# Redesigning a nanobody against Cas6/Cse3/CasE

The target was the type I-E CRISPR-associated protein Cas6/Cse3/CasE.

Target sequence: MKGKDMGSIYLVKYPMMVALQQVPDAQGSVSGKMDDPLFRHRAVMALFEDSDSANPRAQWNVLFRVEHLPGQPPFFLIQSSVAPVNLPEGAEMISRELPLVPEGTPVAFRIAINAVRRQNRDSGSDPRSNGGIKPVPFDGDEQAPESISRMTPWLQGKLAGGLSDLEIINHRREVLGTSRQGRKTSQRVVQVDKVDGAAIVADSAQLNKLILNGVGRAKSYGCGLLSVRQL

Starting nanobody, numbered sequentially along the chain: QVQLVESGGGLVQAGDSLRLSCAASGRLYIILITGWFRQAPGKERERVASIEIFDDIKDYADSVKGRFTISRDNAKRTLYLQMNTLKPEDTAVYYCAASAGDGPSYWGQGTQVTVSS

Predicted starting complex, target first:
């Protein structure tokens, strides 16, 4: 068990334009394809070997998000507990151990998360529709009932045990698999909330579990990867 | 109130080395310095080197691979670019950039590097 006992996670920076060249073409424009959740899933999983598991992503703790940084084309940041086997030219990889950041340490964090809620009791409409799934309201939203958690308390609940005293500093929402006019352009539609903030480490081991396992839904489509850095 | 200050540029001969620094000041506890960029006269700004904000994955333009090294000192909130074996085509104004994720991007005012033959 030598290599595995190092407790390594693998991190890959994978340019999306390179990924477009490596994955069988789907219909649509380049920008529409890059926003297709199914393309994203296929592109990321193509770096790993085939598996008999019903859920190889979970077996290997594969998590990712798409990054848009200044002066760079978009890229996948991919985390996994096993080494990729198909690392294309143009991708960069490192490995490292998950740090045990001490309890009480202030950190910056980033996460792309599927921030949705189930609407209770007022779903007299067809419960099989998406009418029962609603976005978590932004902080400061005055339209949603006061009983509904806004983004900061909602996210605090998702990160509970690992991080406390959350402060959201930047929050952007996008819906993948739709056009700018809201029309469905993919078989899969996924809301992605990109959040940057600050927090305090509540428990080092629980934080590392959140980082390794990911947070919330839609992990196959680029949600749930939590990154932290000491302040 | 975020300020990025580049330093370390100058006039050097081909084959020389320089080390650029980018220091962040102000209340910058979540903004992360992410990379070095350059703009030569009459050209578009181009990425020279980058370092992943939360992890230290490094990425270089092909024209500088093997000659330039990016590094970061998180405690000093400083990003470095070690430039070895400089060539006249490296002549440019060099900028650092910082990001608040999908929020605003911040750029320094730049430092001139001139490499004479």
């Amino acid at each position: 068990m030598k290599g595995k006992d190092m407790g390594s996670i693998y991190l890959v920076k994978y340019p999306m334009m390179v990924a477009l060249q490596q994955v069988p073409d789907a219909q649509g424009s380049v920008s529409g394809k890059m926003d297709d959740p199914l393309f994203r899933h296929r592109a990321v999983m193509a770096l790993f070997e085939d598996s008999d598991s019903a859920n190889p992503r979970a077996q290997w703790n594969v998590l990712f998000r798409v990054e848009h940084l200044p002066g760079q084309p978009p890229f996948f940041l991919i985390q996994s507990s096993v080494a990729p086997v198909n690392l294309p030219e143009g991708a960069e990889m490192i490995s490292r151990e998950l740090p045990l950041v001490p309890e009480g340490t202030p950190v910056a964090f980033r996460i792309a998360i599927n921030a949705v809620r189930r609407q209770n009791r007022d779903s007299g409409s067809d419960p099989r529709s998406n009418g029962g799934i609603k976005p978590v309201p932004f902080d400061g939203d005055e339209q949603a009932p006061e009983s509904i958690s806004r983004m900061t308390p909602w996210l605090q609940g998702k990160l509970a045990g690992g991080l406390s005293d959350l402060e959201i500093i930047n929050h952007r929402r996008e819906v993948l698999g739709t056009s700018r006019q809201g029309r469905k352009t993919s078989q899969r539609v996924v809301q992605v909330d990109k959040v940057d903030g600050a927090a305090i480490v509540a428990d080092s081991a629980q934080l590392n579990k959140l980082i390794l396992n990911g947070v919330g839904r839609a992990k196959s489509y680029g949600c749930g990867l939590l990154s932290v850095r000491q302040l | 109130q975020v300020q990025l200050v580049e330093s370390g540029g100058g006039l050097v001969q081909a084959g020389d080395s320089l080390r650029l620094s980018c220091a962040a000041s102000g209340r910058l506890y979540i903004i992360l310095i992410t990379g070095w960029f350059r703009q030569a006269p009459g050209k578009e700004r181009e990425r020279v080197a980058s370092i992943e904000i939360f992890d230290d994955i490094k990425d270089y333009a092909d024209s500088v691979k093997g000659r330039f090294t990016i590094s970061r000192d998180n405690a000093k909130r400083t990003l470095y670019l070690q430039m070895n074996t400089l060539k006249p085509e490296d002549t440019a104004v060099y900028y650092c950039a910082a990001s608040a994720g999908d929020g605003p991007s911040y750029w320094g005012q730049g430092t001139q590097v001139t490499v004479s033959s």

All structures and effects on binding described here were predicted by computer, not measured.

1. Proline in place of Ile53, in the nanobody's CDR2 loop, was predicted to strengthen binding. Like isoleucine, proline rested against target Leu69, and it added a backbone hydrogen bond to target Arg229, while binder Ile30 lost contact with target Gly197. The compact ring may have fitted this loop better than a side chain branching next to the backbone. This variant became the working design.

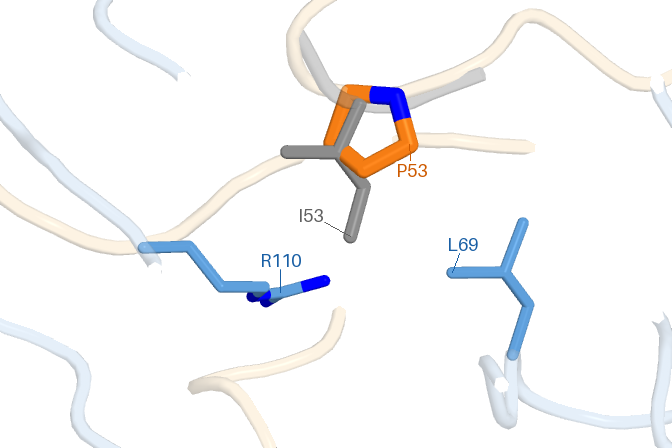
Proline (orange) in place of Ile53 (gray), with target Leu69 and Arg110 (blue). In every panel, a dashed line is a polar contact in that particular model; the description keeps to bonds found in a majority of the models.

2. Leucine in place of Ser99, in CDR3, weakened predicted binding and was dropped. Both residues lay against target Pro70, which binder Phe37 now reached as well. The contacts did not explain the loss, though a small polar side chain may simply have suited the spot better.

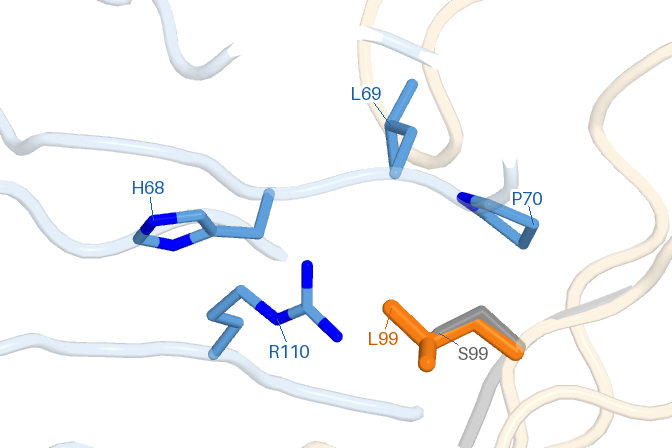
Leucine in place of Ser99, with target His68, Leu69, Pro70 and Arg110.

3. Isoleucines in place of both Ala98 and Gly103, in CDR3, were predicted to weaken binding greatly and were discarded. The original residues had only grazed target Pro70 and Asn170, respectively, and neither isoleucine found a lasting partner. Other loops changed too, with binder Ile30 leaving target Ile169 and binder Pro53 leaving target Leu69. The added bulk may have reshaped CDR3, but neither substitution could be blamed alone.

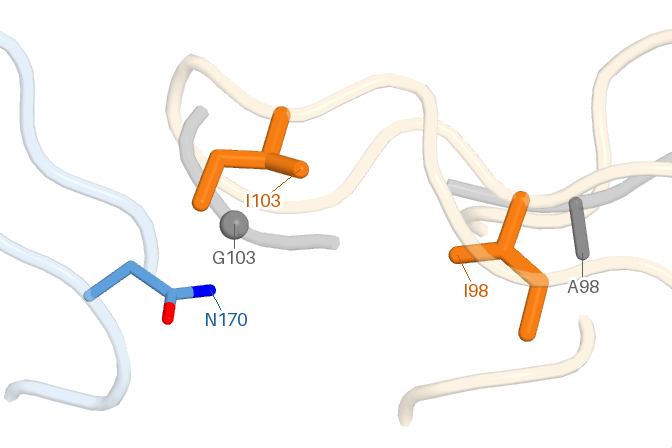
Isoleucines in place of Ala98 and Gly103, with target Asn170.

4. Tyrosine in place of Lys58 in CDR2, together with glutamine in place of Gly103, left predicted binding about the same. Both positions stayed at the fringe of the interface, with 58 brushing target Glu92 and 103 brushing target Asn170. The pair was not kept, but it suggested that position 103 did not strictly need glycine.

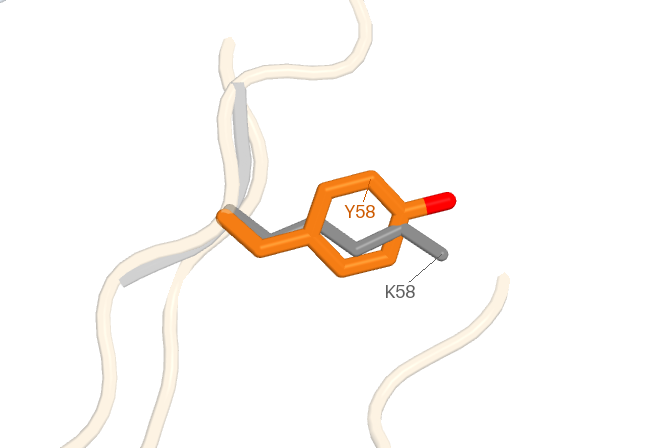
Tyrosine in place of Lys58, with no target residue near enough to show.

5. Glutamine in place of Pro53 made little difference to predicted binding, so proline stayed. Glutamine held on to target Leu69 but gave up the backbone hydrogen bond to target Arg229. That bond was therefore an unlikely explanation for step 1, where removing isoleucine may have mattered more than adding proline.

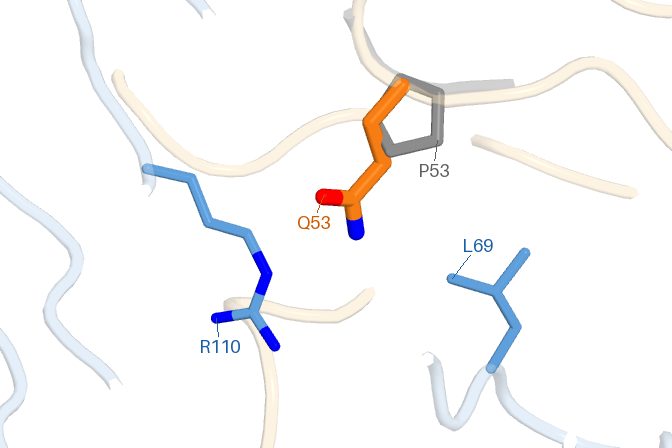
Glutamine in place of Pro53, with target Leu69 and Arg110.

6. With aspartate in place of Phe54 and glutamate in place of Asp55, both in CDR2, binding was predicted to weaken sharply. Phe54 had nestled between two stretches of target strand, Ala108 to Arg110 and Ser227 to Arg229. Asp55 had touched target Leu11 and formed a salt bridge with target Arg96. The variant could not be placed reliably on the target and was set aside. Trading a well-packed ring for a small charged group was a plausible cause, although this step did not separate the two substitutions.

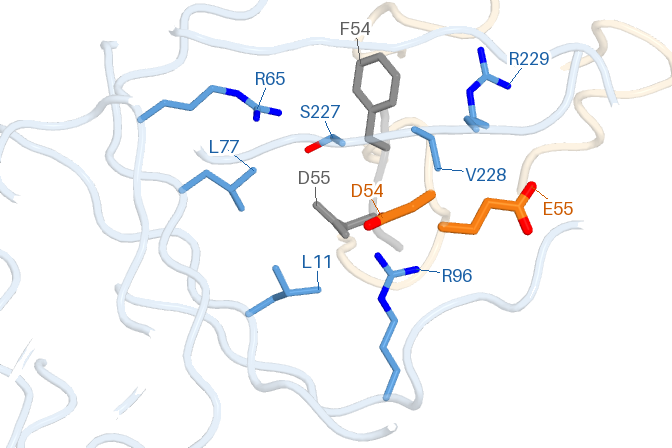
Aspartate and glutamate in place of Phe54 and Asp55, overlaid on the earlier pose, with target Leu11, Arg96 and Ser227 to Arg229.

7. Valine in place of Tyr29, in CDR1, had no clear effect on predicted binding and was not adopted. Valine still met target Ile169 and Leu231 but lacked tyrosine's contact with target Ala198 and its hydrogen bond to target Glu167. Next door, binder Ile30 picked up target Asp196. A modest hydrophobic side chain seemed to be enough here.

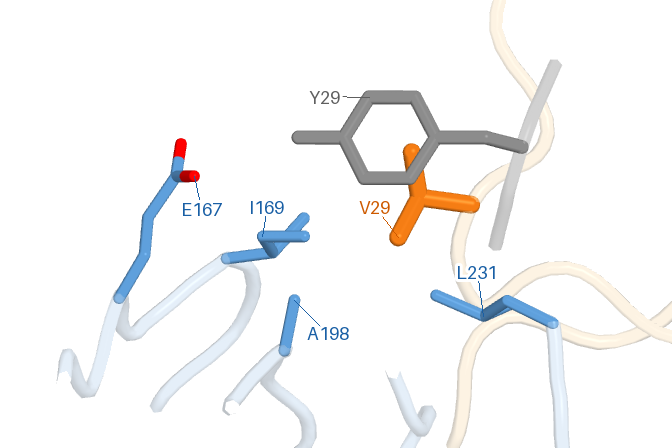
Valine in place of Tyr29, with target Glu167, Ile169, Ala198 and Leu231.

8. Arginine in place of Phe54, combined with isoleucine in place of Ser105 in CDR3, was predicted to weaken binding severely. Of the ring's target partners, arginine retained only Ser227 and Val228, and it brought its positive charge close to target Arg96. Isoleucine lay against target Pro70 just as serine had. The contacts pointed to lost packing and repulsion at position 54, without proving it. Neither substitution was kept.

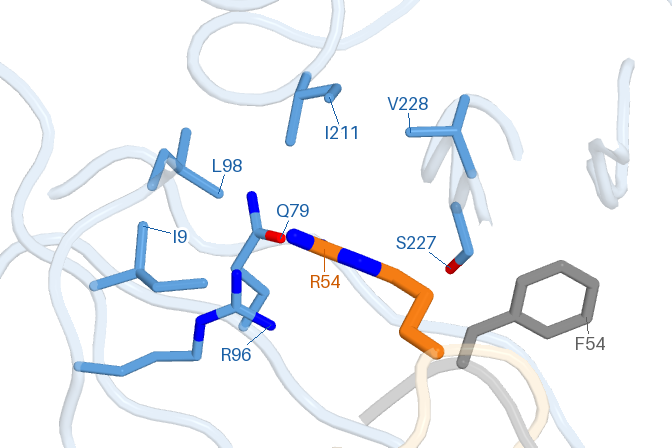
Arginine in place of Phe54, with target residues including Arg96, Ser227 and Val228.

9. Leucine in place of Thr34, in CDR1, made predicted binding much weaker and was rejected. Threonine had only skimmed target Leu69 and Pro70, yet with leucine the nanobody shifted on the target. Binder Ile30 came away from target Ile169, and binder Phe37 from target Gly71. Position 34 probably had too little room for the longer side chain.

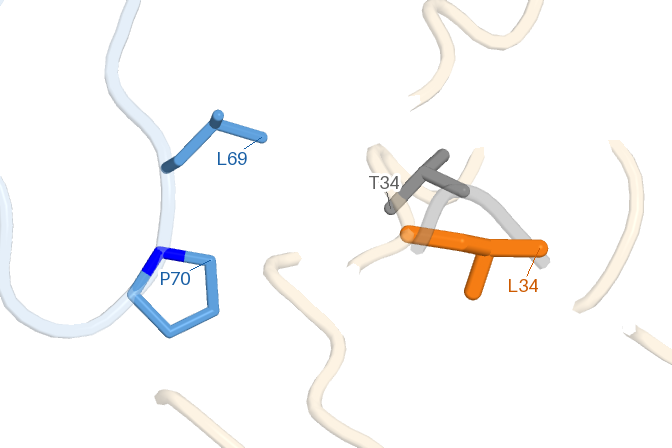
Leucine in place of Thr34, with target Leu69 and Pro70.

10. Leucine in place of Ser50, in CDR2, was predicted to weaken binding by a wide margin, so serine remained. Its hydroxyl had hydrogen-bonded to target Lys13 and Gln72. Leucine, whose side chain cannot make such bonds, leaned on target Leu69 instead, and the nanobody again moved. Lost polar contacts, extra bulk or both could have been responsible.

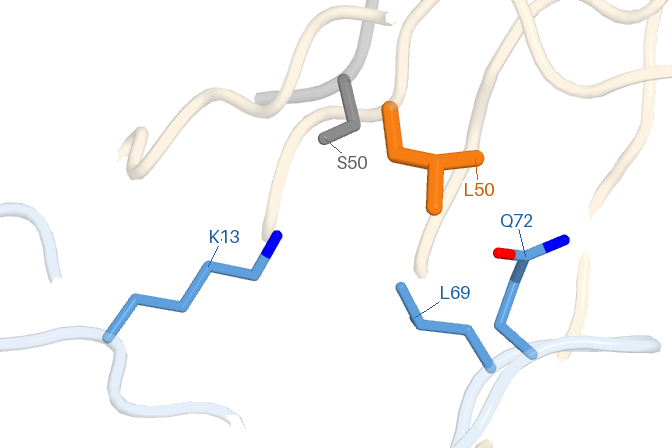
Leucine in place of Ser50, with target Lys13, Leu69 and Gln72.

11. Isoleucine in place of Tyr29 and glutamine in place of Asp55 were together predicted to strengthen binding, and both entered the working design. Of tyrosine's target partners, isoleucine kept only Ile169. Glutamine exchanged the salt bridge to target Arg96 for a hydrogen bond, stayed against target Leu11 and also reached target Leu77. Binder Glu52 gained contact with that same Leu77, while binder Ser50 lost its bond to target Lys13. Glutamine's longer, neutral side chain may have suited the two leucines, but the gain could be assigned only to the pair.

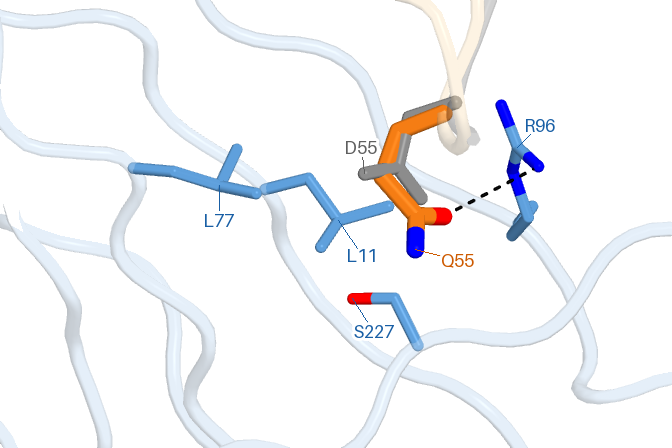
Glutamine in place of Asp55, with target Leu11, Leu77, Arg96 and Ser227.

12. Tyrosine in place of Phe54 strengthened predicted binding and was carried forward. The ring kept all of phenylalanine's packing against target Ala108 to Arg110 and Ser227 to Arg229, and the residue gained a hydrogen bond to the backbone of target Phe109. Binder Leu32 also came to rest on target Arg229. The likely benefit was a hydroxyl that added a polar anchor while preserving the aromatic fit.

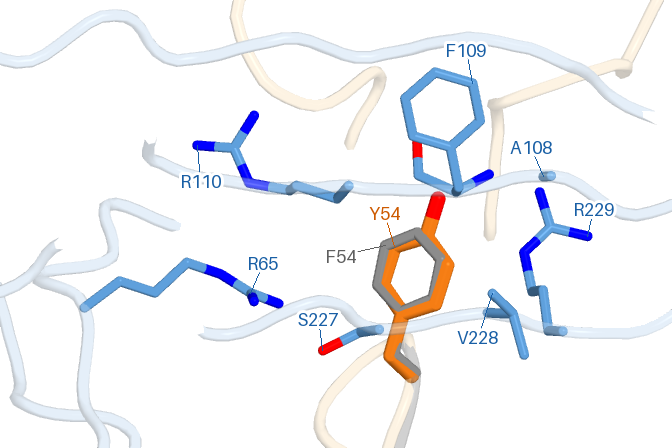
Tyrosine in place of Phe54, with target Arg65, Ala108 to Arg110 and Ser227 to Arg229.

13. With aspartate in place of Ser105, predicted binding was essentially unchanged, as was the working design. Aspartate sat against target Pro70 like serine and found no charged partner. Binder Gln55 gained a backbone hydrogen bond to target Arg96, with no evident benefit.

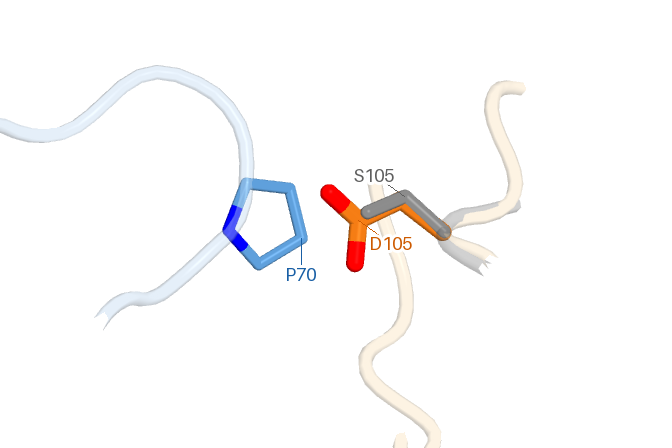
Aspartate in place of Ser105, with target Pro70.

14. Glycine in place of Tyr54 was predicted to weaken binding drastically and was discarded. Without a side chain, the position lost its packing on both target strands and its hydrogen bond to target Phe109, and the nanobody settled into a different pose. The ring appeared to help hold the whole interface in position.

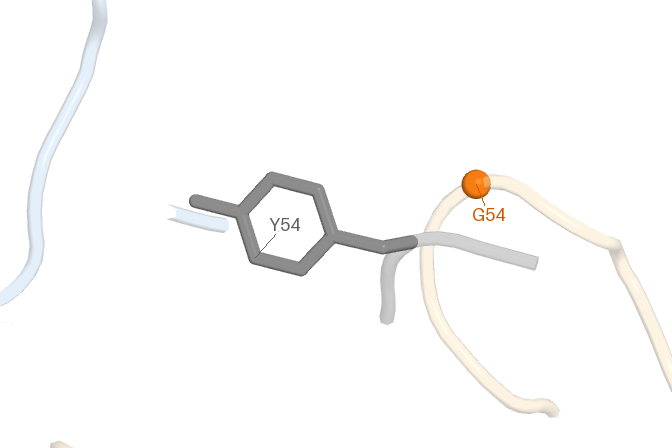
Glycine in place of Tyr54, with the old binder overlaid on the new pose and no target residue near enough to show.

15. Isoleucine in place of Tyr54 also left predicted binding far weaker, and tyrosine stayed. Isoleucine reached target Arg110, Ser227 and Val228 but missed target Ala108, Phe109 and Arg229, and the hydrogen bond was gone. Hydrophobicity alone was apparently insufficient, since the site seemed to need the breadth of a flat ring.

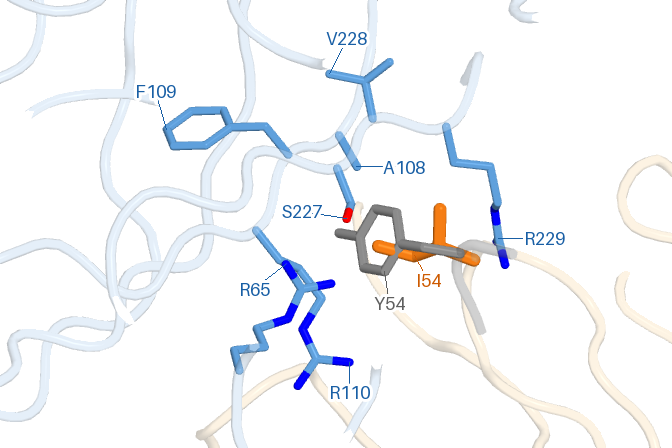
Isoleucine in place of Tyr54, with target Arg65, Ala108 to Arg110 and Ser227 to Arg229.

16. Valine in place of Thr34 was predicted to leave binding much as it was, and it was not retained. Valine rested on target Pro70, which threonine had only brushed. Because the two side chains have nearly the same shape, this suggested that the hydroxyl was dispensable and that leucine's size or shape had been the problem in step 9.

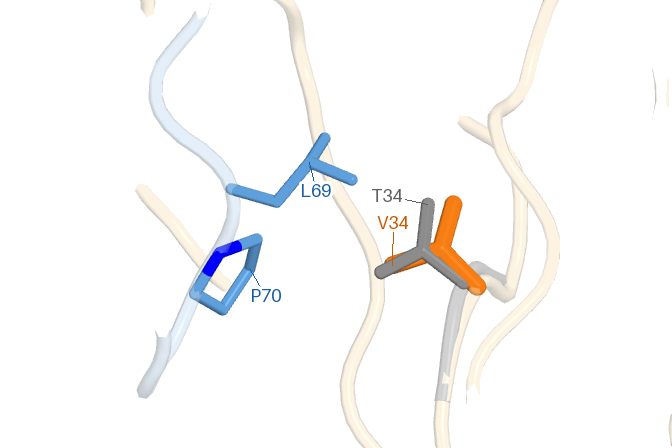
Valine in place of Thr34, with target Leu69 and Pro70.

17. Phenylalanine in place of Leu32, in CDR1, produced no appreciable change in predicted binding, so leucine was kept. Either side chain lay against target Arg229, and binder Ile30 gained a contact with target Ala108. An aromatic ring offered no apparent advantage here.

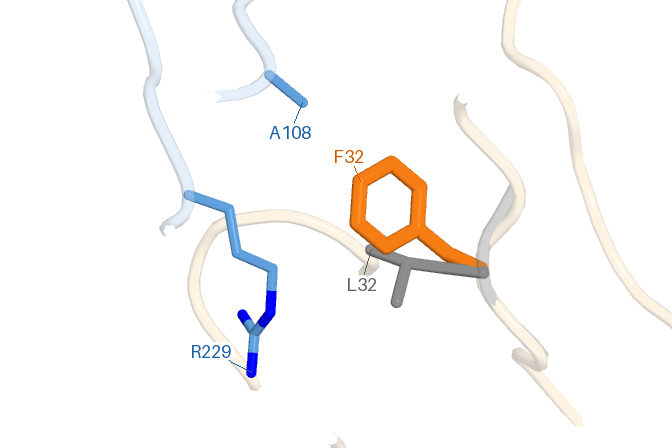
Phenylalanine in place of Leu32, with target Ala108 and Arg229.

The best design overall was the working design from step 12, carrying Ile29, Pro53, Tyr54 and Gln55. It was predicted to bind far more strongly than the starting nanobody, and its interface was modelled with confidence.

Final sequence: QVQLVESGGGLVQAGDSLRLSCAASGRLIIILITGWFRQAPGKERERVASIEPYQDIKDYADSVKGRFTISRDNAKRTLYLQMNTLKPEDTAVYYCAASAGDGPSYWGQGTQVTVSS

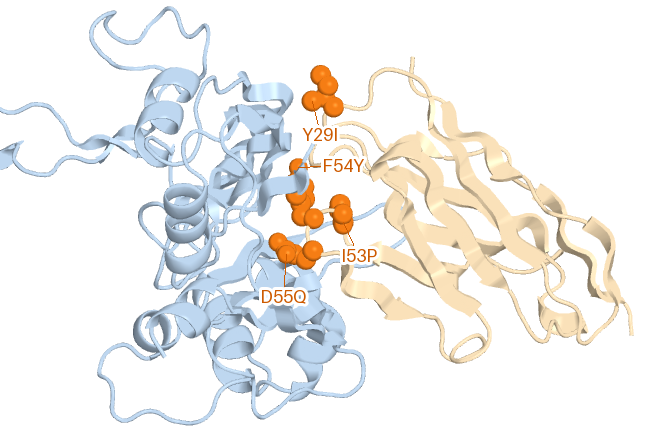
The final complex, with the target in pale blue, the nanobody in pale orange and the side chains that differ from the start as orange spheres.

Against this target, the predictions favored an interface centered on CDR2. Above all, they favored an aromatic ring at binder position 54, against the target strands bearing Phe109 and Val228, with tyrosine preferred to phenylalanine. Proline or glutamine served at 53, and glutamine at 55 did well when paired with isoleucine at 29. Small residues were preferred to leucine at three binder positions: threonine or valine at 34, and serine at 50 and 99.

Other modelled contacts were never tested by substitution. Binder Ile57 lay against target Leu11 and Ile94, and binder Phe37, Arg47 and Trp107 met the target loop from Pro70 to Gln72. Binder Asp59 and Asp102 formed salt bridges with target Lys13 and Arg110, respectively.

The predictions argued against giving up the ring at binder position 54, putting leucine at 34, 50 or 99, or placing isoleucines at 98 and 103 together.